Antibody Fv variants against a DUF2513 domain-containing protein

The target was a DUF2513 domain-containing protein from Pseudomonadota, possibly a single domain of it. Its site combined helix, strand and loop residues.

Target sequence: MRRDMDLLRLLLLKLEALHDEAHSIYVYEYEELLIDGYTQDQVAYHLDLAVEAGLIDTGGSGVMNGFMFRRLTWEGHDFVDAVRDDDIWKKTRQGANAAGGFSLELLKDLAKGFIRKKISEHTGVEI

Starting antibody Fv: VH: EVQLVESGAEVKKPGSSVKVSCKASGGSSKYRKISWVRQAPGQGLEWMGRIIISIGSTRYAQKFQGRVTITADESTSTAYMELSSLRSEDTAVYYCARVQLTNPSRSLAYWGQGTTVTVSS VL: QSALTQPASVSGSLGQSVTISCTGTSSDPGWLDFLSWYQQHPGKAPNLMIYDTNRASGVSNRFSGSKSGNTASLTISGLQAEDEADYYCSSLTSDFIRVFGGGTKLTVL

Folding the sequences together gives this model.
Amino acid sequence: MRRDMDLLRLLLLKLEALHDEAHSIYVYEYEELLIDGYTQDQVAYHLDLAVEAGLIDTGGSGVMNGFMFRRLTWEGHDFVDAVRDDDIWKKTRQGANAAGGFSLELLKDLAKGFIRKKISEHTGVEI
Amino acid sequence: EVQLVESGAEVKKPGSSVKVSCKASGGSSKYRKISWVRQAPGQGLEWMGRIIISIGSTRYAQKFQGRVTITADESTSTAYMELSSLRSEDTAVYYCARVQLTNPSRSLAYWGQGTTVTVSS
Amino acid sequence: QSALTQPASVSGSLGQSVTISCTGTSSDPGWLDFLSWYQQHPGKAPNLMIYDTNRASGVSNRFSGSKSGNTASLTISGLQAEDEADYYCSSLTSDFIRVFGGGTKLTVL
Repeated sequence: MRRDMDLLRLLLLKLEALHDEAHSIYVYEYEELLIDGYTQDQVAYHLDLAVEAGLIDTGGSGVMNGFMFRRLTWEGHDFVDAVRDDDIWKKTRQGANAAGGFSLELLKDLAKGFIRKKISEHTGVEI
Repeated sequence: EVQLVESGAEVKKPGSSVKVSCKASGGSSKYRKISWVRQAPGQGLEWMGRIIISIGSTRYAQKFQGRVTITADESTSTAYMELSSLRSEDTAVYYCARVQLTNPSRSLAYWGQGTTVTVSS
Repeated sequence: QSALTQPASVSGSLGQSVTISCTGTSSDPGWLDFLSWYQQHPGKAPNLMIYDTNRASGVSNRFSGSKSGNTASLTISGLQAEDEADYYCSSLTSDFIRVFGGGTKLTVL
């Protein structure tokens, strides 16, 4: 199964939007985390990758037939904050795609670069 | 504090339908999974089904499949359970209950007061 | 139909301990991950007592839960008159269908 960075982004954004209580551990059914155009197996696989990458704190060892979630980590928030804007993501995705492969660090750095450029164009201040 | 308030008692004839409401209040969580559990006189607890309010997804116990419909109105924080083709054995107390999300068991931590439905000719 | 088996009744004297068992089938291997216990007094809604092996908020430490093999147990120590109630175990199937045990009536002698 191929890693899909569009799916990873959408899952992290969804988890951020669903999370409304600090310190609570949620157990989601995978049905609750589905993204249009992706299978449940793709969703489960990418959630596991996000945990492995240190973007999600599950708060425990996991459960059968569900996904444990406590919060996004600092790194998870940092990534999501960099790629939240659809225009920034589109540009970031297009720039990285030309290389035939990319990492979370490359995507984050590209997105931050486009954010700095957008701020400069809006304010006239170089960052 | 989460509070679940159910609609009042009902007396129904065989072959009719009943619709029980469950209004949730309190708490800051937008994620809600409402279950319906019934208890006939002198009997145990029997899970009927549940709805995930945010996505409208339902699951029903096989015994009630085809007779039960669970719906929700997110704008009023109200869930509904409708049971059709009523029979005398449907005489029971009907509870709504909300899942506690702080543990892997997905326990039913909050319960309504129960709605008595009596089916008699 | 319940897939969880409980004794129909148990009894104990004031100050004693009792244990209520809940046994699943081998066809539901993950059911202990979704274990919960409920107390119900006559005419009242059920009240959550134990989730997995943890006490729910406000539940006396006289109540403890355990699990081993294909069996869960609720233990009530230092029995008091108000412990006389019906007790239910509950779990989820792999398809997220909730099941309850048949219930156990606790009589305090």

H: and L: mark the binder's heavy and light chains, each numbered sequentially, and unprefixed residues belong to the target. Every binding call, like every structure, came from prediction rather than measurement. Each candidate was made from the best design so far, and its edits were carried forward only where stated.

1. The edit was H: lysine 33 to arginine, in CDR-H1, where the lysine formed a salt bridge with Glu29. Once it was introduced, the Fv was predicted to bind neither more tightly nor more weakly. Arginine kept that bridge and reached Glu32 and the Val27 backbone, so either positive side chain probably served.

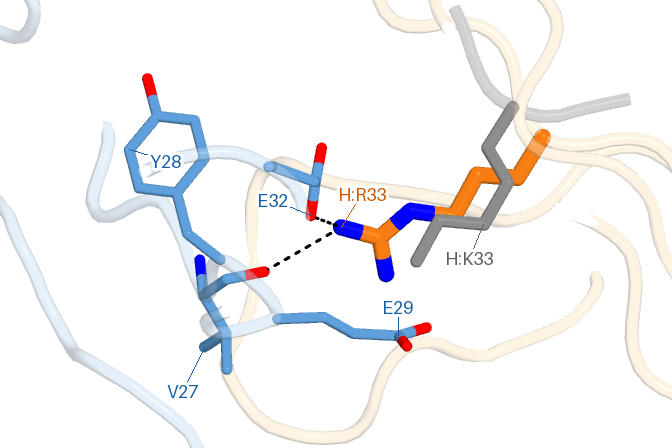
H: lysine 33 to arginine beside Val27, Tyr28, Glu29 and Glu32, with the old side chain gray, the new one orange and target residues blue. In every panel, a dashed line is a polar contact in that particular model; a bond that most other predictions lack is treated as absent in the text.

2. H: serine 29 to histidine changed a CDR-H1 residue that grazed Asp20. This candidate's modelled engagement with the target likely remained steady. Histidine made no lasting contact, suggesting that little depended on this side chain.

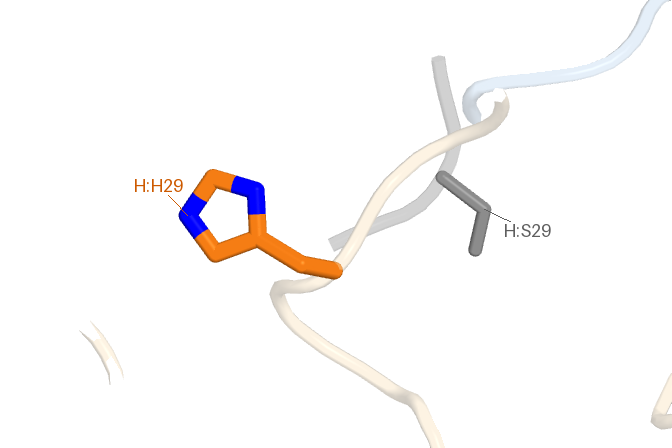
H: serine 29 to histidine, with the old binder overlaid on the new pose.

3. H: tyrosine 31 to arginine replaced a CDR-H1 ring that had no stable target contact. The computed binding call was a gain, and the edit was kept. Arginine formed a salt bridge with Asp20, lay against Tyr26 and Tyr28, and hydrogen-bonded to Tyr26 through its backbone. Nearby, H:Ser28 bonded to Asp20, and H:Lys30 reached Ala17 and Leu18. A long cation suited to both acids and aromatic rings probably anchored the loop.

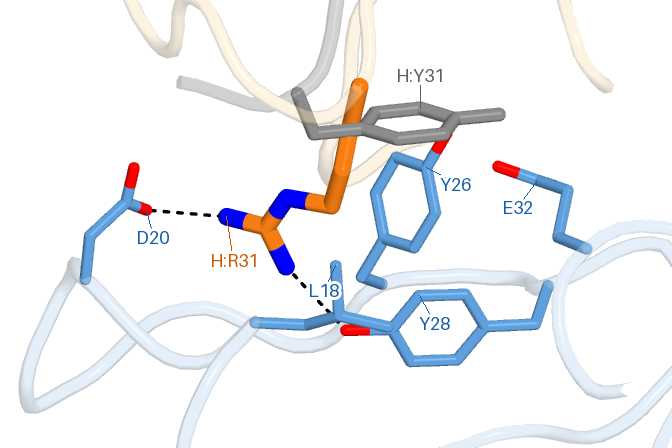
H: tyrosine 31 to arginine, with Leu18, Asp20, Tyr26, Tyr28 and Glu32.

4. L: phenylalanine 34 to arginine altered a CDR-L1 residue resting on Met64. This candidate and the best design so far were predicted to bind about equally. Arginine only brushed Met64, and some heavy-chain contacts rearranged, so the ring's packing seemed dispensable.

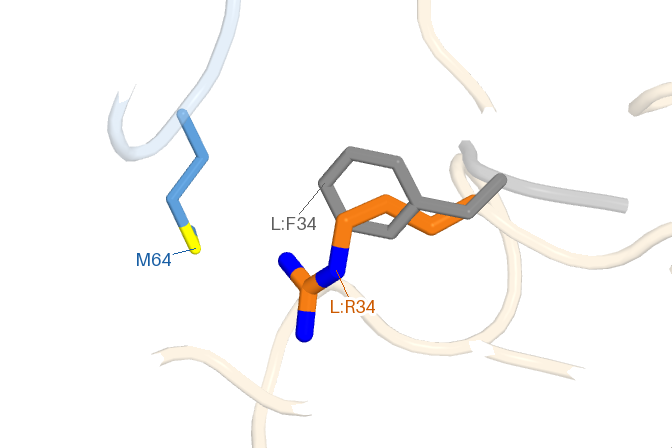
L: phenylalanine 34 to arginine, with Met64.

5. H: leucine 101 to isoleucine and H: threonine 102 to serine changed CDR-H3 residues that touched Tyr26 and Ser24, respectively. With both introduced, expected binding became neither tighter nor weaker. Each new residue merely skimmed Ile25, and the contacts did not explain why the lost packing was tolerated.

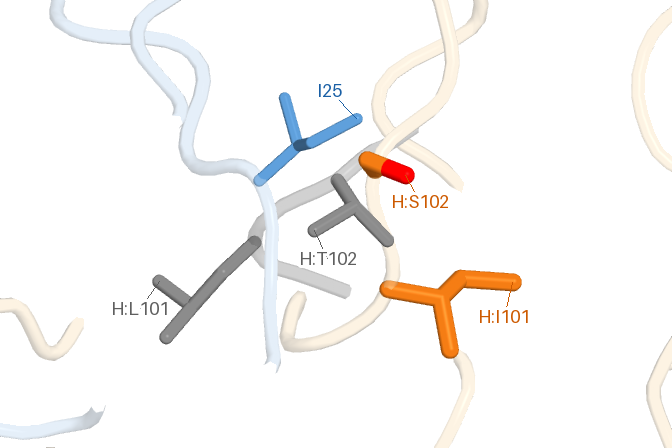
H: leucine 101 to isoleucine and H: threonine 102 to serine near Ile25, with the old binder overlaid on the new pose.

6. H: arginine 50 to tyrosine came with H: asparagine 103 to tyrosine. The CDR-H2 arginine had bridged Glu29 and Glu31, while the CDR-H3 asparagine lightly touched Ile25 and Val27. Engagement likely faded, according to the prediction. The candidate could not be placed reliably on the target. Lost charge pairing was a plausible cause, but neither edit was tested alone.

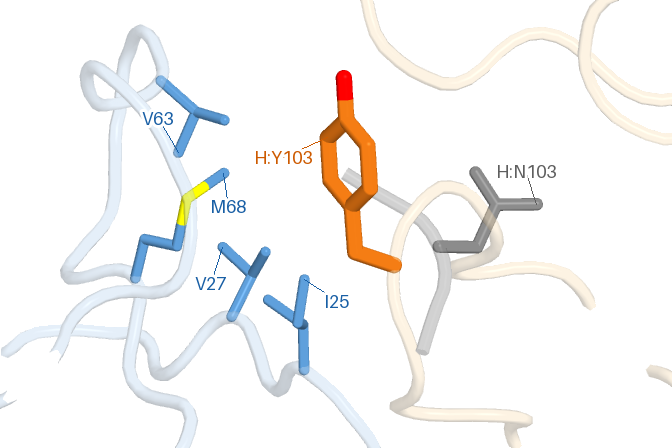
H: asparagine 103 to tyrosine, with Ile25, Val27, Val63 and Met68.

7. H: glutamine 100 to glycine removed a CDR-H3 side chain with no persistent target contact. The predicted call was a gain, and the edit was carried forward. Glycine made no steady contact either, while H:Arg31 traded its backbone bond to Tyr26 for a hydrogen bond to Ser24. The contacts offered no clear explanation, though glycine may have let the loop settle more easily.

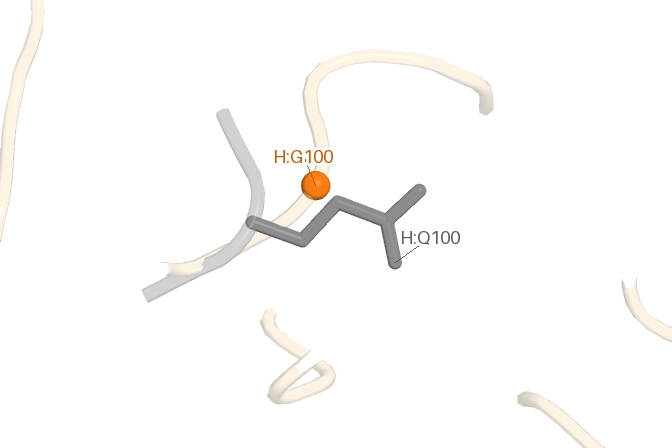
H: glutamine 100 to glycine.

8. L: phenylalanine 96 to arginine replaced a CDR-L3 ring lying against Glu29 and Asn65. Versus the best design so far, modelled binding was about the same. Arginine paired with Glu29 and Glu31 and still touched Asn65. Both acids already had heavy-chain partners, which perhaps made another cation redundant.

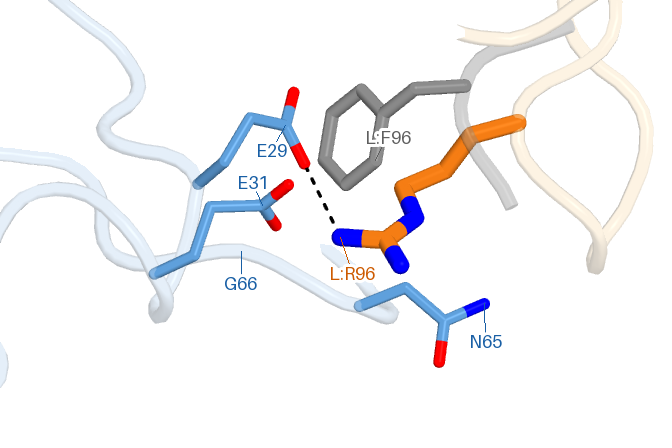
L: phenylalanine 96 to arginine, with Glu29, Glu31, Asn65 and Gly66.

9. H: serine 28 to lysine changed a CDR-H1 residue that hydrogen-bonded to Asp20 and, through its backbone, Glu21. With lysine in place, the Fv was computed to be neither a tighter nor a weaker binder. Lysine scarcely reached Asp20 and its neighbours lost contacts, but new ones elsewhere, to Val27, Tyr28 and Val63, may have compensated.

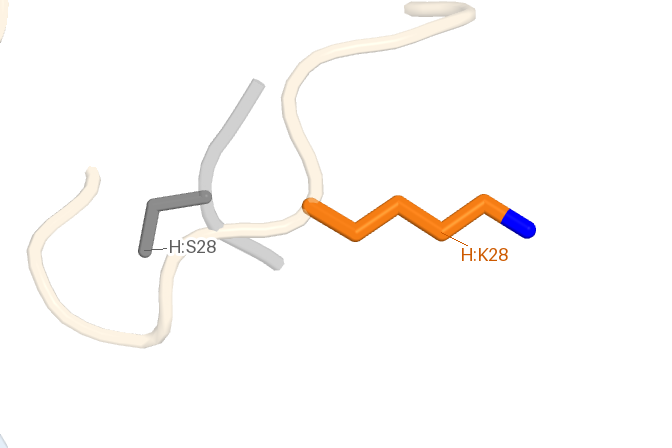
H: serine 28 to lysine, with the old binder overlaid on the new pose.

10. H: serine 57 to tyrosine enlarged a CDR-H2 residue hydrogen-bonded to Glu31. The candidate's predicted engagement likely weakened. Tyrosine leaned on Glu31 without that bond, and H:Arg50 lost its bridge to the same acid, suggesting that the ring crowded a polar network.

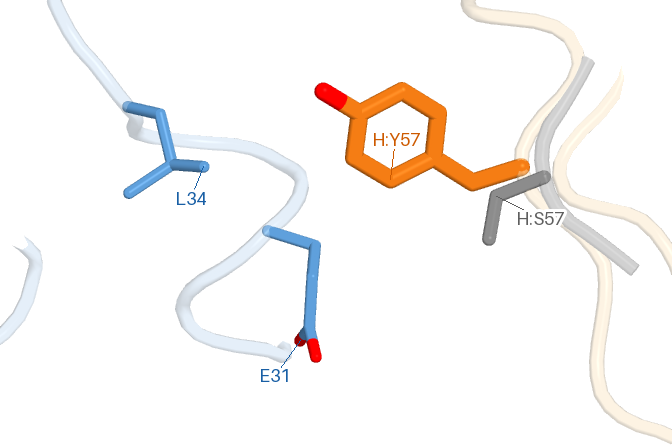
H: serine 57 to tyrosine, with Glu31 and Leu34.

11. H: serine 57 to arginine replaced the same partner of Glu31. The computed binding call was a loss. Arginine did form a salt bridge with Glu31, so, taken with the tyrosine result, small size probably mattered more here than charge.

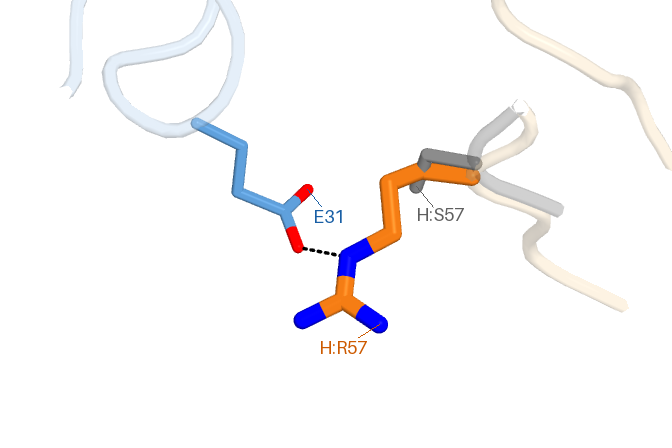
H: serine 57 to arginine, with Glu31.

12. H: lysine 33 to isoleucine was paired with H: arginine 106 to glycine. By then the lysine bridged Glu29 and Glu32, touched Tyr26 and bonded to the Val27 backbone, while the CDR-H3 arginine rested on Val27. Against the best design so far, this candidate was predicted to bind far more weakly. No dependable pose emerged. Lost charge pairing, lost packing or both could have been responsible.

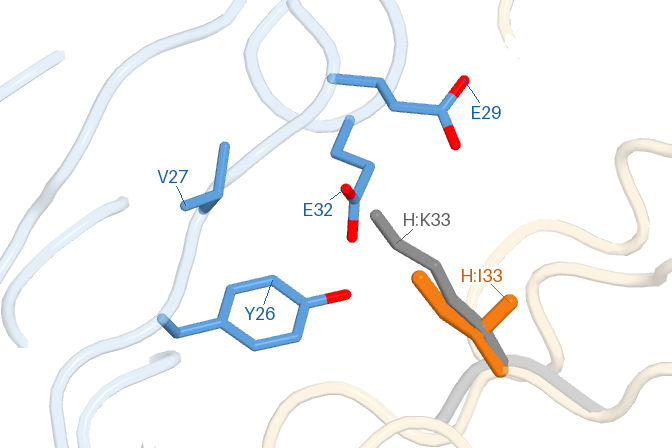
H: lysine 33 to isoleucine near Tyr26, Val27, Glu29 and Glu32, with the candidate overlaid on the earlier design's pose.

13. H: arginine 50 to isoleucine and H: arginine 106 to lysine changed, respectively, a partner of Glu29 and Glu31 and a residue lying on Val27. Once both were introduced, the Fv became a far weaker binder in the prediction. Isoleucine held no stable contact, while lysine turned to Glu29 and the Asn65 backbone. Both candidates lacking H:Arg50 had lost ground, hinting that its bridges mattered, although each carried a second edit.

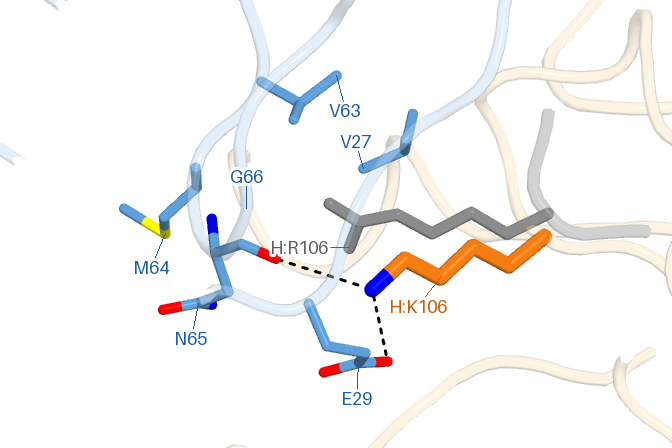
H: arginine 106 to lysine, with Val27, Glu29, Val63, Met64, Asn65 and Gly66.

14. H: arginine 31 to phenylalanine replaced a residue that bridged Asp20, bonded to Ser24 and lay against His19, Tyr26 and Tyr28. Modelled engagement likely faded. Like the original tyrosine, phenylalanine found no lasting contact, and neighbouring residues lost contacts with Asp20 and Leu18. An aromatic ring apparently could not anchor this loop.

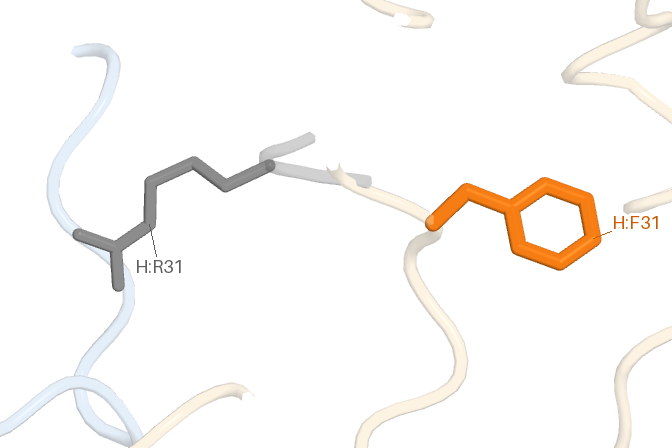
H: arginine 31 to phenylalanine, with the old binder overlaid on the new pose.

15. H: isoleucine 55 to threonine shortened a CDR-H2 side chain nestled against Glu31 and Glu32. The predicted call was a loss. Threonine hardly reached either, suggesting that isoleucine's nonpolar bulk had usefully covered the glutamates' carbon stems.

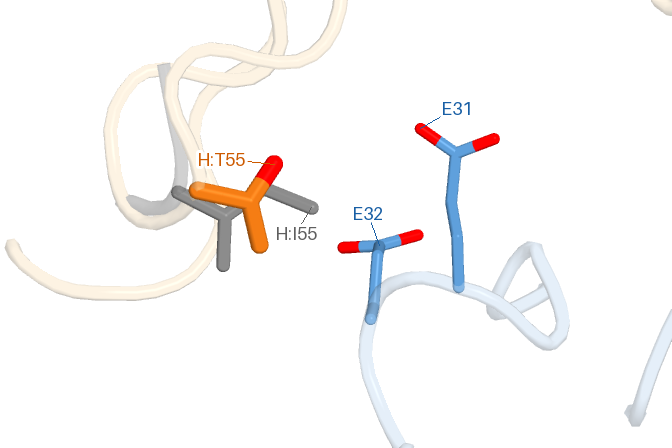
H: isoleucine 55 to threonine, with Glu31 and Glu32.

16. H: leucine 101 to threonine changed a CDR-H3 residue that touched Tyr26 and shared a backbone hydrogen bond with Ile25. Versus the best design so far, the candidate was expected to bind more tightly, and the edit was kept. Threonine preserved both contacts and added a hydrogen bond to Glu21, while H:Arg31 moved its bridge from Asp20 to Glu21 and bonded to Tyr28. The hydroxyl, which leucine and isoleucine lack, probably helped organize this polar patch.

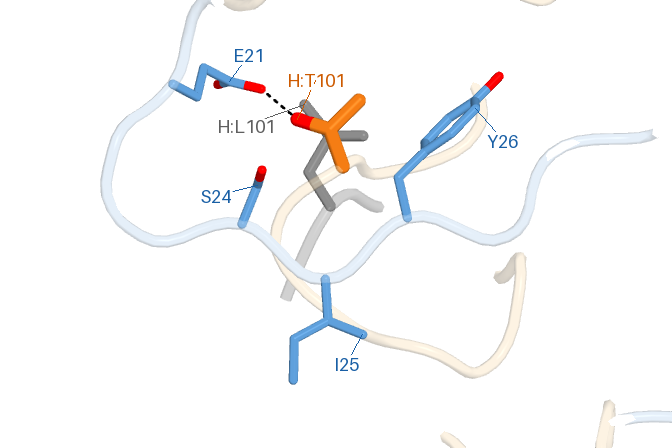
H: leucine 101 to threonine, with Glu21, Ser24, Ile25 and Tyr26.

17. H: arginine 32 to isoleucine came with H: arginine 106 to phenylalanine. The former arginine, in CDR-H1, had no stable contact, and the latter sat against Val27. With both introduced, the Fv became a tighter predicted binder, and both were kept. Isoleucine stayed clear of the target, phenylalanine covered Val27, and H:Pro104 gained packing against Ile25 and Met68. The ring may have suited this nonpolar patch, but neither edit could be credited alone.

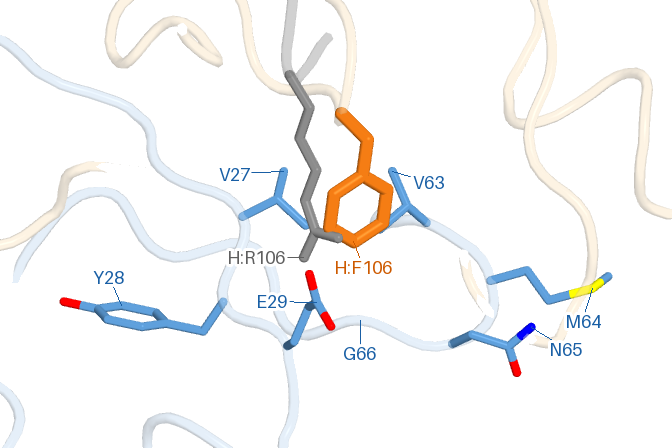
H: arginine 106 to phenylalanine, with Val27, Tyr28, Glu29, Val63, Met64, Asn65 and Gly66.

Candidate 17 was the best overall, with a confidently modelled interface and far better predicted binding than the start. It carried H:Arg31, H:Ile32, H:Gly100, H:Thr101 and H:Phe106, with the light chain unchanged.

Final sequence: VH: EVQLVESGAEVKKPGSSVKVSCKASGGSSKRIKISWVRQAPGQGLEWMGRIIISIGSTRYAQKFQGRVTITADESTSTAYMELSSLRSEDTAVYYCARVGTTNPSFSLAYWGQGTTVTVSS VL: QSALTQPASVSGSLGQSVTISCTGTSSDPGWLDFLSWYQQHPGKAPNLMIYDTNRASGVSNRFSGSKSGNTASLTISGLQAEDEADYYCSSLTSDFIRVFGGGTKLTVL

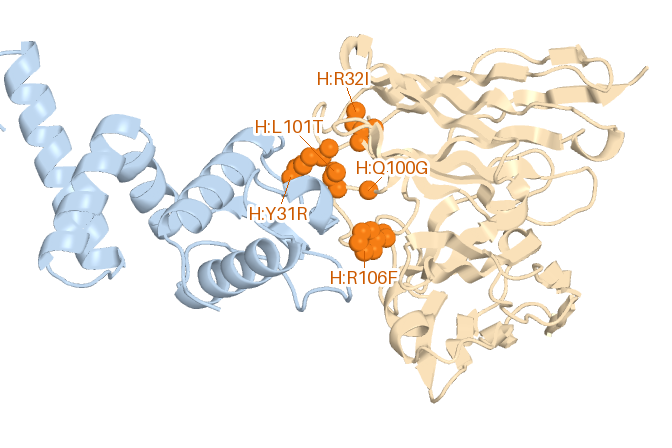
The whole final complex, with the target pale blue, the binder pale orange and side chains that differ from the start as orange spheres.

The predictions favored well-placed positive charges: H:Arg31 among Glu21, Tyr26 and Tyr28, and lysine or arginine at H:33, alongside H:Arg50 and the unedited H:Arg59, facing the cluster of Glu29, Glu31 and Glu32. Beside those acids, they preferred a small hydrogen-bonding residue at H:57 and nonpolar bulk at H:55. In CDR-H3 they favored glycine at H:100, threonine's hydroxyl at H:101, and packing by H:Pro104 and H:Phe106 over Ile25, Val27 and Met68, with the phenylalanine tested only together with H:Ile32.

Extra positive charge at H:28, L:34 or L:96 brought no predicted benefit. The predictions argued against aromatic rings at H:31, large side chains at H:57, a smaller polar residue at H:55, and the paired edits that removed the charge at H:33 or H:50.